Biochemist: A phenylalanine on one helix marks this site on the target, an initiation factor 2 subunit family protein from Thermosipho.

The target sequence: MERLKIINDFVNLVKEGSIEVANWILDKFESIDYDTTKILIKDFIFLKPDMSVIRWIEKKLNENLSIAQIKKELNNSLNETLENATKFFNFEASVVTISNSQTLFEFFKKINHKLNIYIPESRPGGEGFTLFEKLSNLHHNIKLINDMEIHKFVQISDYAISSADGILENGDIVNKIGTKLLAITATYYNKPFFVIADKTKYFGQIPKDSIFEIVPKSLITAIIT

The starting nanobody, numbered sequentially along its chain: QVQLQESGGGLVQAGGSLRLSCAASGNTRSIFIMGWYRQAPGKERELVASIILGGSTNYADSVKGRFTISRDNAKNTVYLQMNSLKPEDTAVYYCAAETVTGILTNIDLGGNFDYWGQGTQVTVSS

Structure prediction before any mutation:
Amino acid sequence: MERLKIINDFVNLVKEGSIEVANWILDKFESIDYDTTKILIKDFIFLKPDMSVIRWIEKKLNENLSIAQIKKELNNSLNETLENATKFFNFEASVVTISNSQTLFEFFKKINHKLNIYIPESRPGGEGFTLFEKLSNLHHNIKLINDMEIHKFVQISDYAISSADGILENGDIVNKIGTKLLAITATYYNKPFFVIADKTKYFGQIPKDSIFEIVPKSLITAIIT
Amino acid sequence: QVQLQESGGGLVQAGGSLRLSCAASGNTRSIFIMGWYRQAPGKERELVASIILGGSTNYADSVKGRFTISRDNAKNTVYLQMNSLKPEDTAVYYCAAETVTGILTNIDLGGNFDYWGQGTQVTVSS
Repeated sequence: MERLKIINDFVNLVKEGSIEVANWILDKFESIDYDTTKILIKDFIFLKPDMSVIRWIEKKLNENLSIAQIKKELNNSLNETLENATKFFNFEASVVTISNSQTLFEFFKKINHKLNIYIPESRPGGEGFTLFEKLSNLHHNIKLINDMEIHKFVQISDYAISSADGILENGDIVNKIGTKLLAITATYYNKPFFVIADKTKYFGQIPKDSIFEIVPKSLITAIIT
Repeated sequence: QVQLQESGGGLVQAGGSLRLSCAASGNTRSIFIMGWYRQAPGKERELVASIILGGSTNYADSVKGRFTISRDNAKNTVYLQMNSLKPEDTAVYYCAAETVTGILTNIDLGGNFDYWGQGTQVTVSS
């Protein structure tokens, strides 16, 4: 009964990125018997297999870490990555990004210098609208663009940047569909394509859901972690 | 792998101008910072000017107001416009690039250039 309600609520997390989903899981697990969390995490992996951070949570549960310890490790991993990324990108620039990512939101929030940020709509899912809404209160110039305009805005930008739902052992990444188009476009215009992804993303696997895709490492300038 | 080729050096009288060019080839999308260093005889190599990916520039105090660094992304080329030249500007000028590739953790930023050109002589006569 309680398990079925939690699973139904989890399935309805359709616009959320990997880190948002991870935090939702851990918040729910704070009020759940620990042995039950080890059962539920397997259900969550089955339902969202391409969000590698969920496999990372399972690993931590199998190491018998408390939910509070797992939350702390997740936050520390993200903060280390954001500190490194902020060191690299704390300058004025024009940027094309993609998808709805807590990592990207926190990155843009930490950047003191003014950016021009172009965000494709990412239809039909519309993840770009969600990120645009999140960023609209920040000090940057934010523009929502049509998916067919990616090439136009990459051409006038300094770099393109995304997050990742997983990193494969060979250095390829797994992310939402459209990310490979952004990387290809950046390569064509000789623009760097960067990925910000913390250590919880190293549990990547070949994607099973058609809304995820592999971006080959040959299209990636660097991964900041 | 990045290759850098300087051009535009030469002999010029004090008060004159020169424009140096540095053409980059190879994996140019990995270039994060480009810059110019110079080395006069018996002196250490020193930074003259640099330009970062987003267009922000940095200059040595000795050249501020006289030198301008710029880039043409379409040509993968960086320029150093040198005006009001002085005999003290006489040096070999080197183009340099700092690149970023692979997985980056806890990396020092700036000042550690990975790739260097062959150098071009600038001589300012009094």

Structural biologist: All structures and binding effects here are model predictions, not experimental findings. That phenylalanine, target F88, meets binder F32, V100, L104, I107 and L109. The binder's CDR3 also pairs backbones with the target's terminal strand, while CDR1 reaches target N190 and CDR2 covers target F91.

Biochemist: How does S30T/G102R/I103L compare with the starting binder?

Structural biologist: It probably underperforms by far. No reliable binding pose is predicted. In CDR3, G102 originally makes backbone hydrogen bonds with target T221 and I223, and I103 rests on I223. Arginine may crowd that pairing, but the three edits cannot be separated.

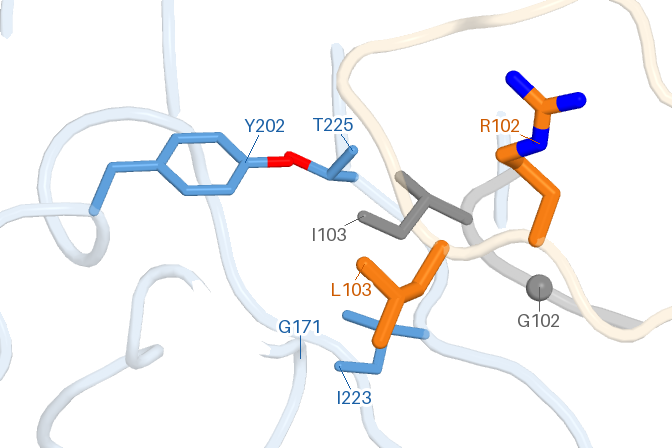
Binder I103L and G102R near target Y202, I223 and T225, with old side chains gray, new ones orange and target residues blue. The close-ups each come from a single predicted structure, whose polar contacts are dashed; the description keeps to bonds found in a majority of the models.

Biochemist: Will G102D/L109I let it engage the target more strongly?

Structural biologist: No, predicted binding is much weaker. Aspartate keeps the backbone bonds and isoleucine still meets target F88, so the contacts leave the loss unexplained.

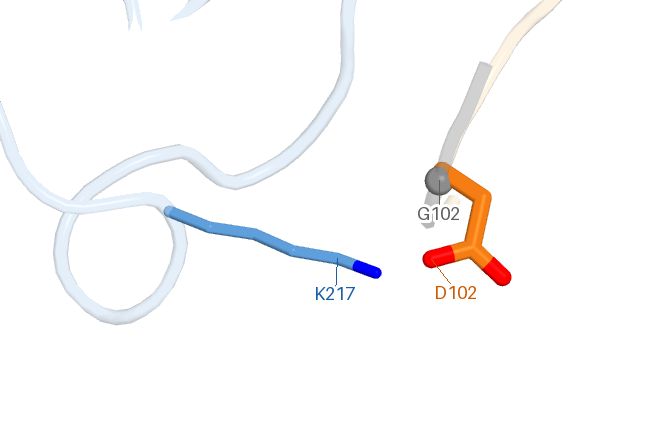
Binder G102D with target K217.

Biochemist: Does N106R weaken or strengthen the association?

Structural biologist: It weakens it greatly in the model. The CDR3 asparagine grazes target N84 and K87, whereas arginine finds no lasting partner. Repulsion from K87 is one possibility.

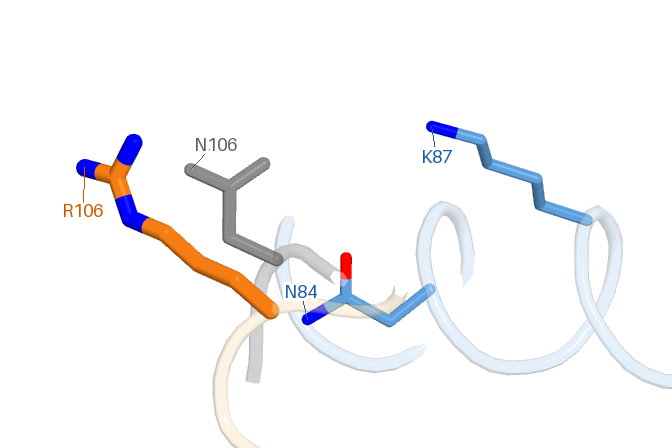
Binder N106R with target N84 and K87.

Biochemist: How does T28D, in CDR1, compare with the running best?

Structural biologist: It probably underperforms. Aspartate keeps the hydrogen bond to target N190, but binder N76 loses its own, and binder R29 loses one to target T187. The charge may unsettle this polar network.

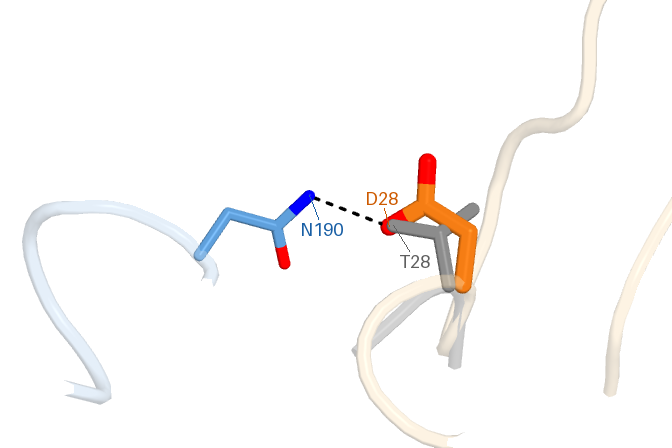
Binder T28D with target N190.

Biochemist: Will V100L/L104A/N106V tighten binding?

Structural biologist: No, predicted strength is about the same. Alanine keeps the backbone bonds but gives up packing against target A222 and I224, while L100 newly reaches I224, perhaps compensating. V106 makes only glancing contact. The starting design stays.

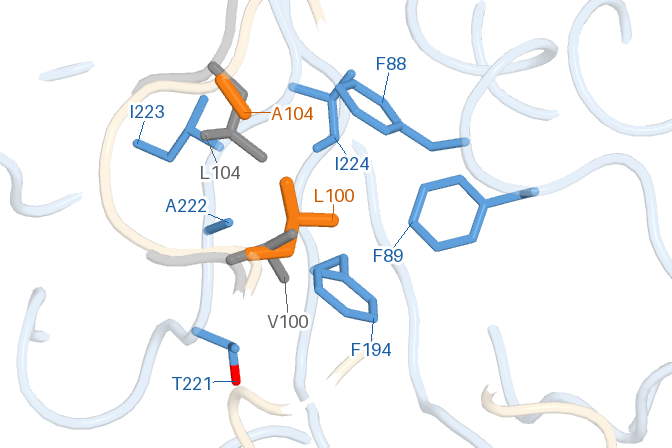
Binder L104A and V100L with target F88, F194, A222 and I224.

Biochemist: Does I107V weaken or strengthen the association?

Structural biologist: It strengthens it in the model, and becomes the running best. Both CDR3 side chains lie against target F88. Valine, one carbon smaller, may fit the ring more comfortably, though the contacts show no difference.

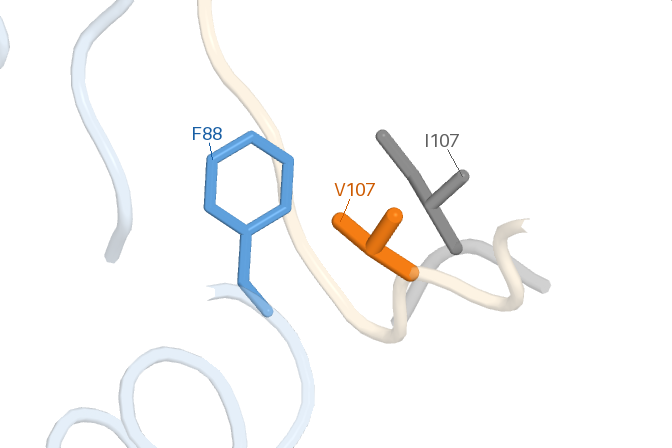
Binder I107V with target F88.

Biochemist: How does R29L/S56N fare against that?

Structural biologist: It probably underperforms. Arginine hydrogen-bonds to target T187 and the backbone of K191 and L219. Leucine only packs against target N190 and K191, and binder T28 loses its bond to N190. With CDR2 position 56 staying peripheral, I suspect the missing arginine.

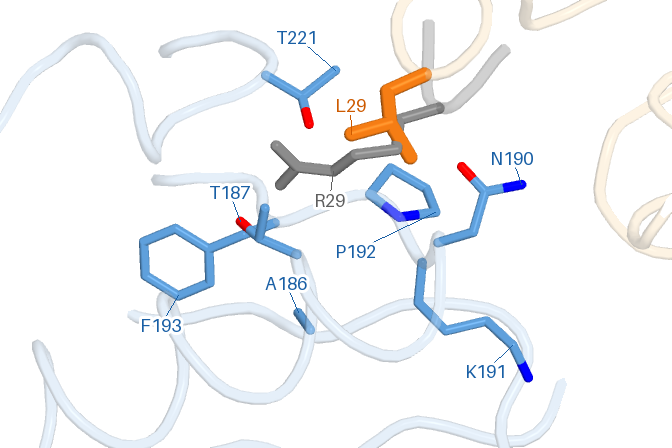
Binder R29L with target T187, N190 and K191.

Biochemist: Will T105S give a stronger grip?

Structural biologist: No, the predicted grip is similar. Serine settles against target T225, which threonine only brushes, so the methyl group seems dispensable. Threonine stays.

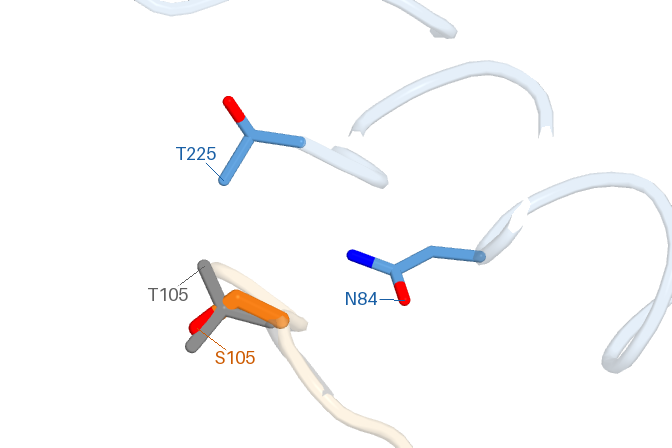
Binder T105S with target N84 and T225.

Biochemist: Does R29Y/L53M weaken or strengthen the association?

Structural biologist: It is predicted to weaken it sharply, leaving no trustworthy pose. Tyrosine cannot reproduce arginine's several hydrogen bonds, and methionine replaces a CDR2 leucine nestled against target F91, Y159 and P192. Either could be responsible.

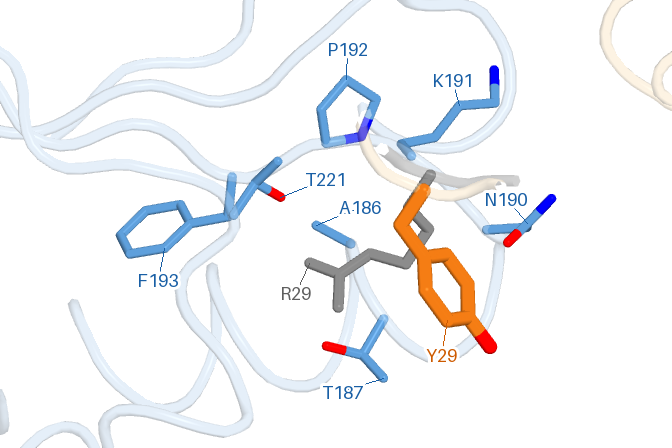
Binder R29Y laid onto the earlier design's pose, with target T187, N190 and K191.

Biochemist: How does I52K/T105S compare with the running best?

Structural biologist: It probably matches it, and is not kept. Lysine in CDR2 has less contact with target F91 than isoleucine does, while serine again rests on target T225.

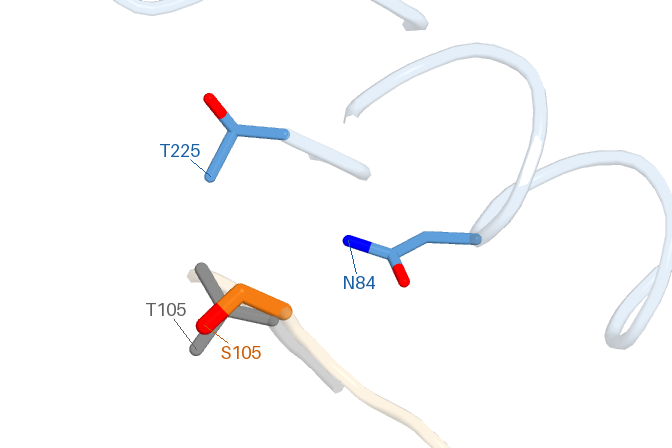
Binder T105S with target N84 and T225.

Biochemist: Will F32M/I52K/L109V make it engage more strongly?

Structural biologist: Yes, by prediction, and all three carry forward. In CDR1, methionine keeps phenylalanine's contacts with target F88 and F91 and adds F194, perhaps because it can bend between the rings. K52 lies on F91 and V109 on F88, like their predecessors. No edit earns the credit alone.

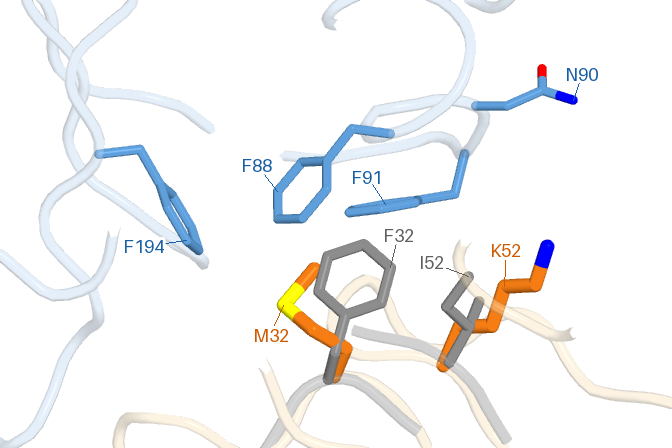
Binder F32M and I52K with target F88, N90, F91 and F194.

Biochemist: On this background, does T105S weaken or strengthen the association?

Structural biologist: It does neither in the model. Both residues lean on target T225, and threonine stays.

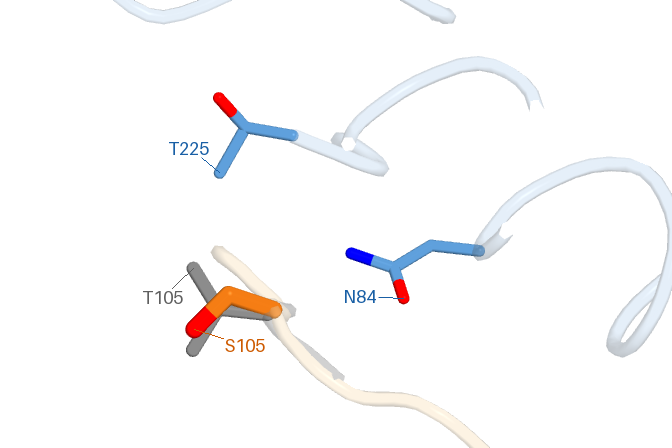
Binder T105S beside target N84 and T225.

Biochemist: How does S30G/D108K compare with the running best?

Structural biologist: It probably outperforms it, and both edits are kept. D108 has no stable partner, but lysine lies against target K87, presumably through its hydrocarbon stem, since the charges match. Nearby, binder N106 gains a hydrogen bond to K87, and V107 a backbone bond with target F88. Position 30 still just skims target T221, and binder R29 loses a bond there. The CDR3 gains look likelier to matter, but neither edit is isolated.

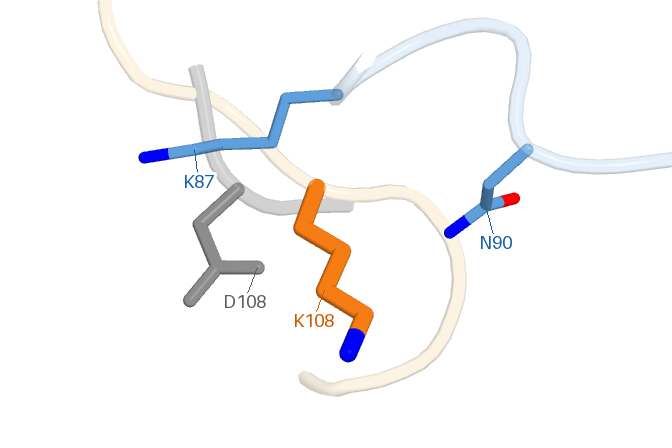
Binder D108K with target K87 and N90.

Biochemist: Will R29F/L104Y improve engagement?

Structural biologist: No, predicted binding is far weaker. Phenylalanine loses arginine's hydrogen bonds, and binder T28 and N76 lose theirs to target N190. Tyrosine keeps the strand pairing and touches target I224, but leaves F88 and A222. Both regions suffer, so blame is hard to assign.

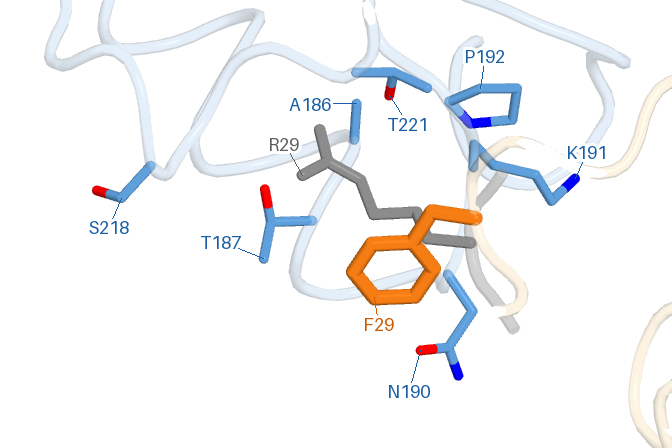
Binder R29F with target T187, N190 and K191.

Biochemist: Does T105G weaken or strengthen the association?

Structural biologist: It weakens it in the model. Glycine trades packing on target T225 for a backbone bond to target K199, and binder N106 and V107 lose backbone bonds to the helix. Since serine is tolerated, a small side chain may be enough to steady the loop.

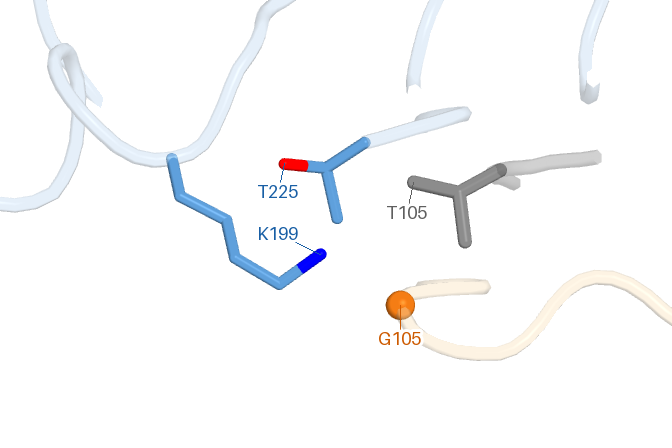
Binder T105G with target K199 and T225, the old binder laid onto the new pose.

Biochemist: How does V109H compare with the running best?

Structural biologist: It probably underperforms. By now valine touches target F88 and F91, and its backbone bonds to N90. Histidine holds none of these, and binder M32 slips off F88. A larger, more polar ring seems ill suited to this greasy patch.

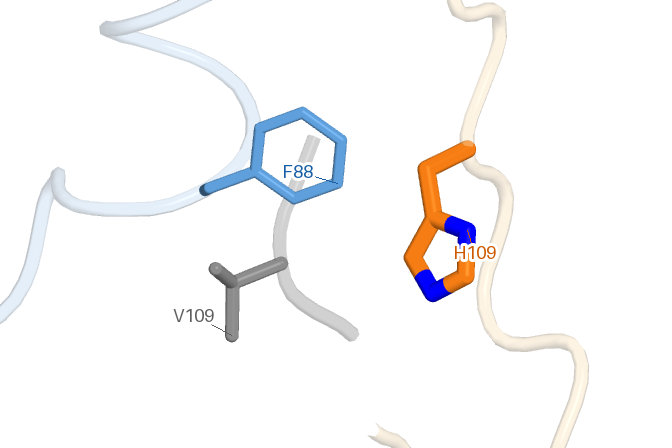
Binder V109H with target F88, the old binder laid onto the new pose.

Biochemist: Will T28R/G54V/T101S let it bind more strongly?

Structural biologist: No, much less strongly in the prediction. Arginine touches target N190 without threonine's hydrogen bond. In CDR2, valine presses on target F91 and D158, apparently displacing its neighbours: binder K52 loses F91, and L53 loses both. Position 101 stays marginal. The edits' separate shares are unknown.

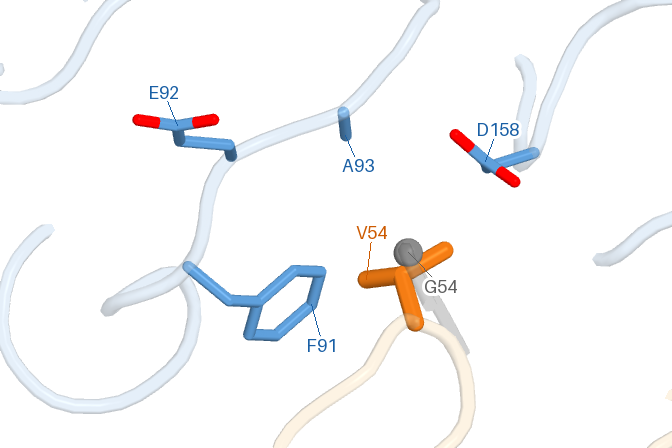
Binder G54V with target F91, E92, A93 and D158.

Biochemist: Which design is best overall?

Structural biologist: The one carrying S30G/F32M/I52K/I107V/D108K/L109V. Its interface is modelled with confidence, and it is predicted to bind far better than the start.

Its sequence: QVQLQESGGGLVQAGGSLRLSCAASGNTRGIMIMGWYRQAPGKERELVASIKLGGSTNYADSVKGRFTISRDNAKNTVYLQMNSLKPEDTAVYYCAAETVTGILTNVKVGGNFDYWGQGTQVTVSS

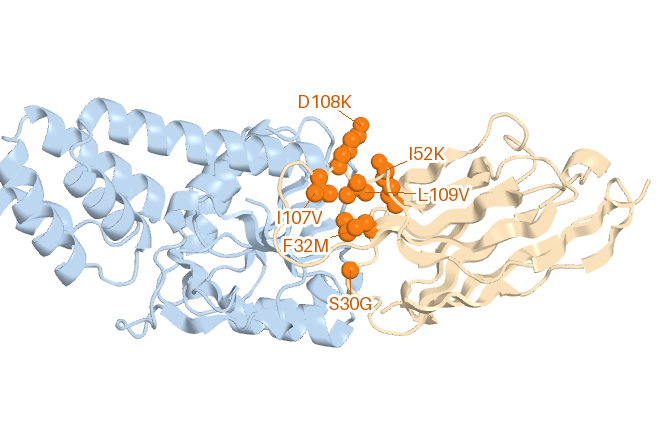
The final complex, target pale blue and binder pale orange, with side chains that differ from the start as orange spheres.

Biochemist: So what does this target want?

Structural biologist: The predictions favor aliphatic side chains around target F88, F91 and F194: methionine at binder 32, leucine at 53, and compact valines at 100, 107 and 109. They favor CDR3 backbone pairing with target T221, I223 and T225, with glycine at 102, leucine at 104 and threonine or serine at 105. Binder N106 and K108 suit target K87, and K52 reaches target N90 and F91. Around target N190, they favor hydrogen bonding from binder T28, R29 and N76.

They disfavor binder D28, G105, R106 and H109, each a single edit. Replacing R29 or G102, or adding bulk at 54 or 104, also looks risky, though that evidence comes only from combined edits.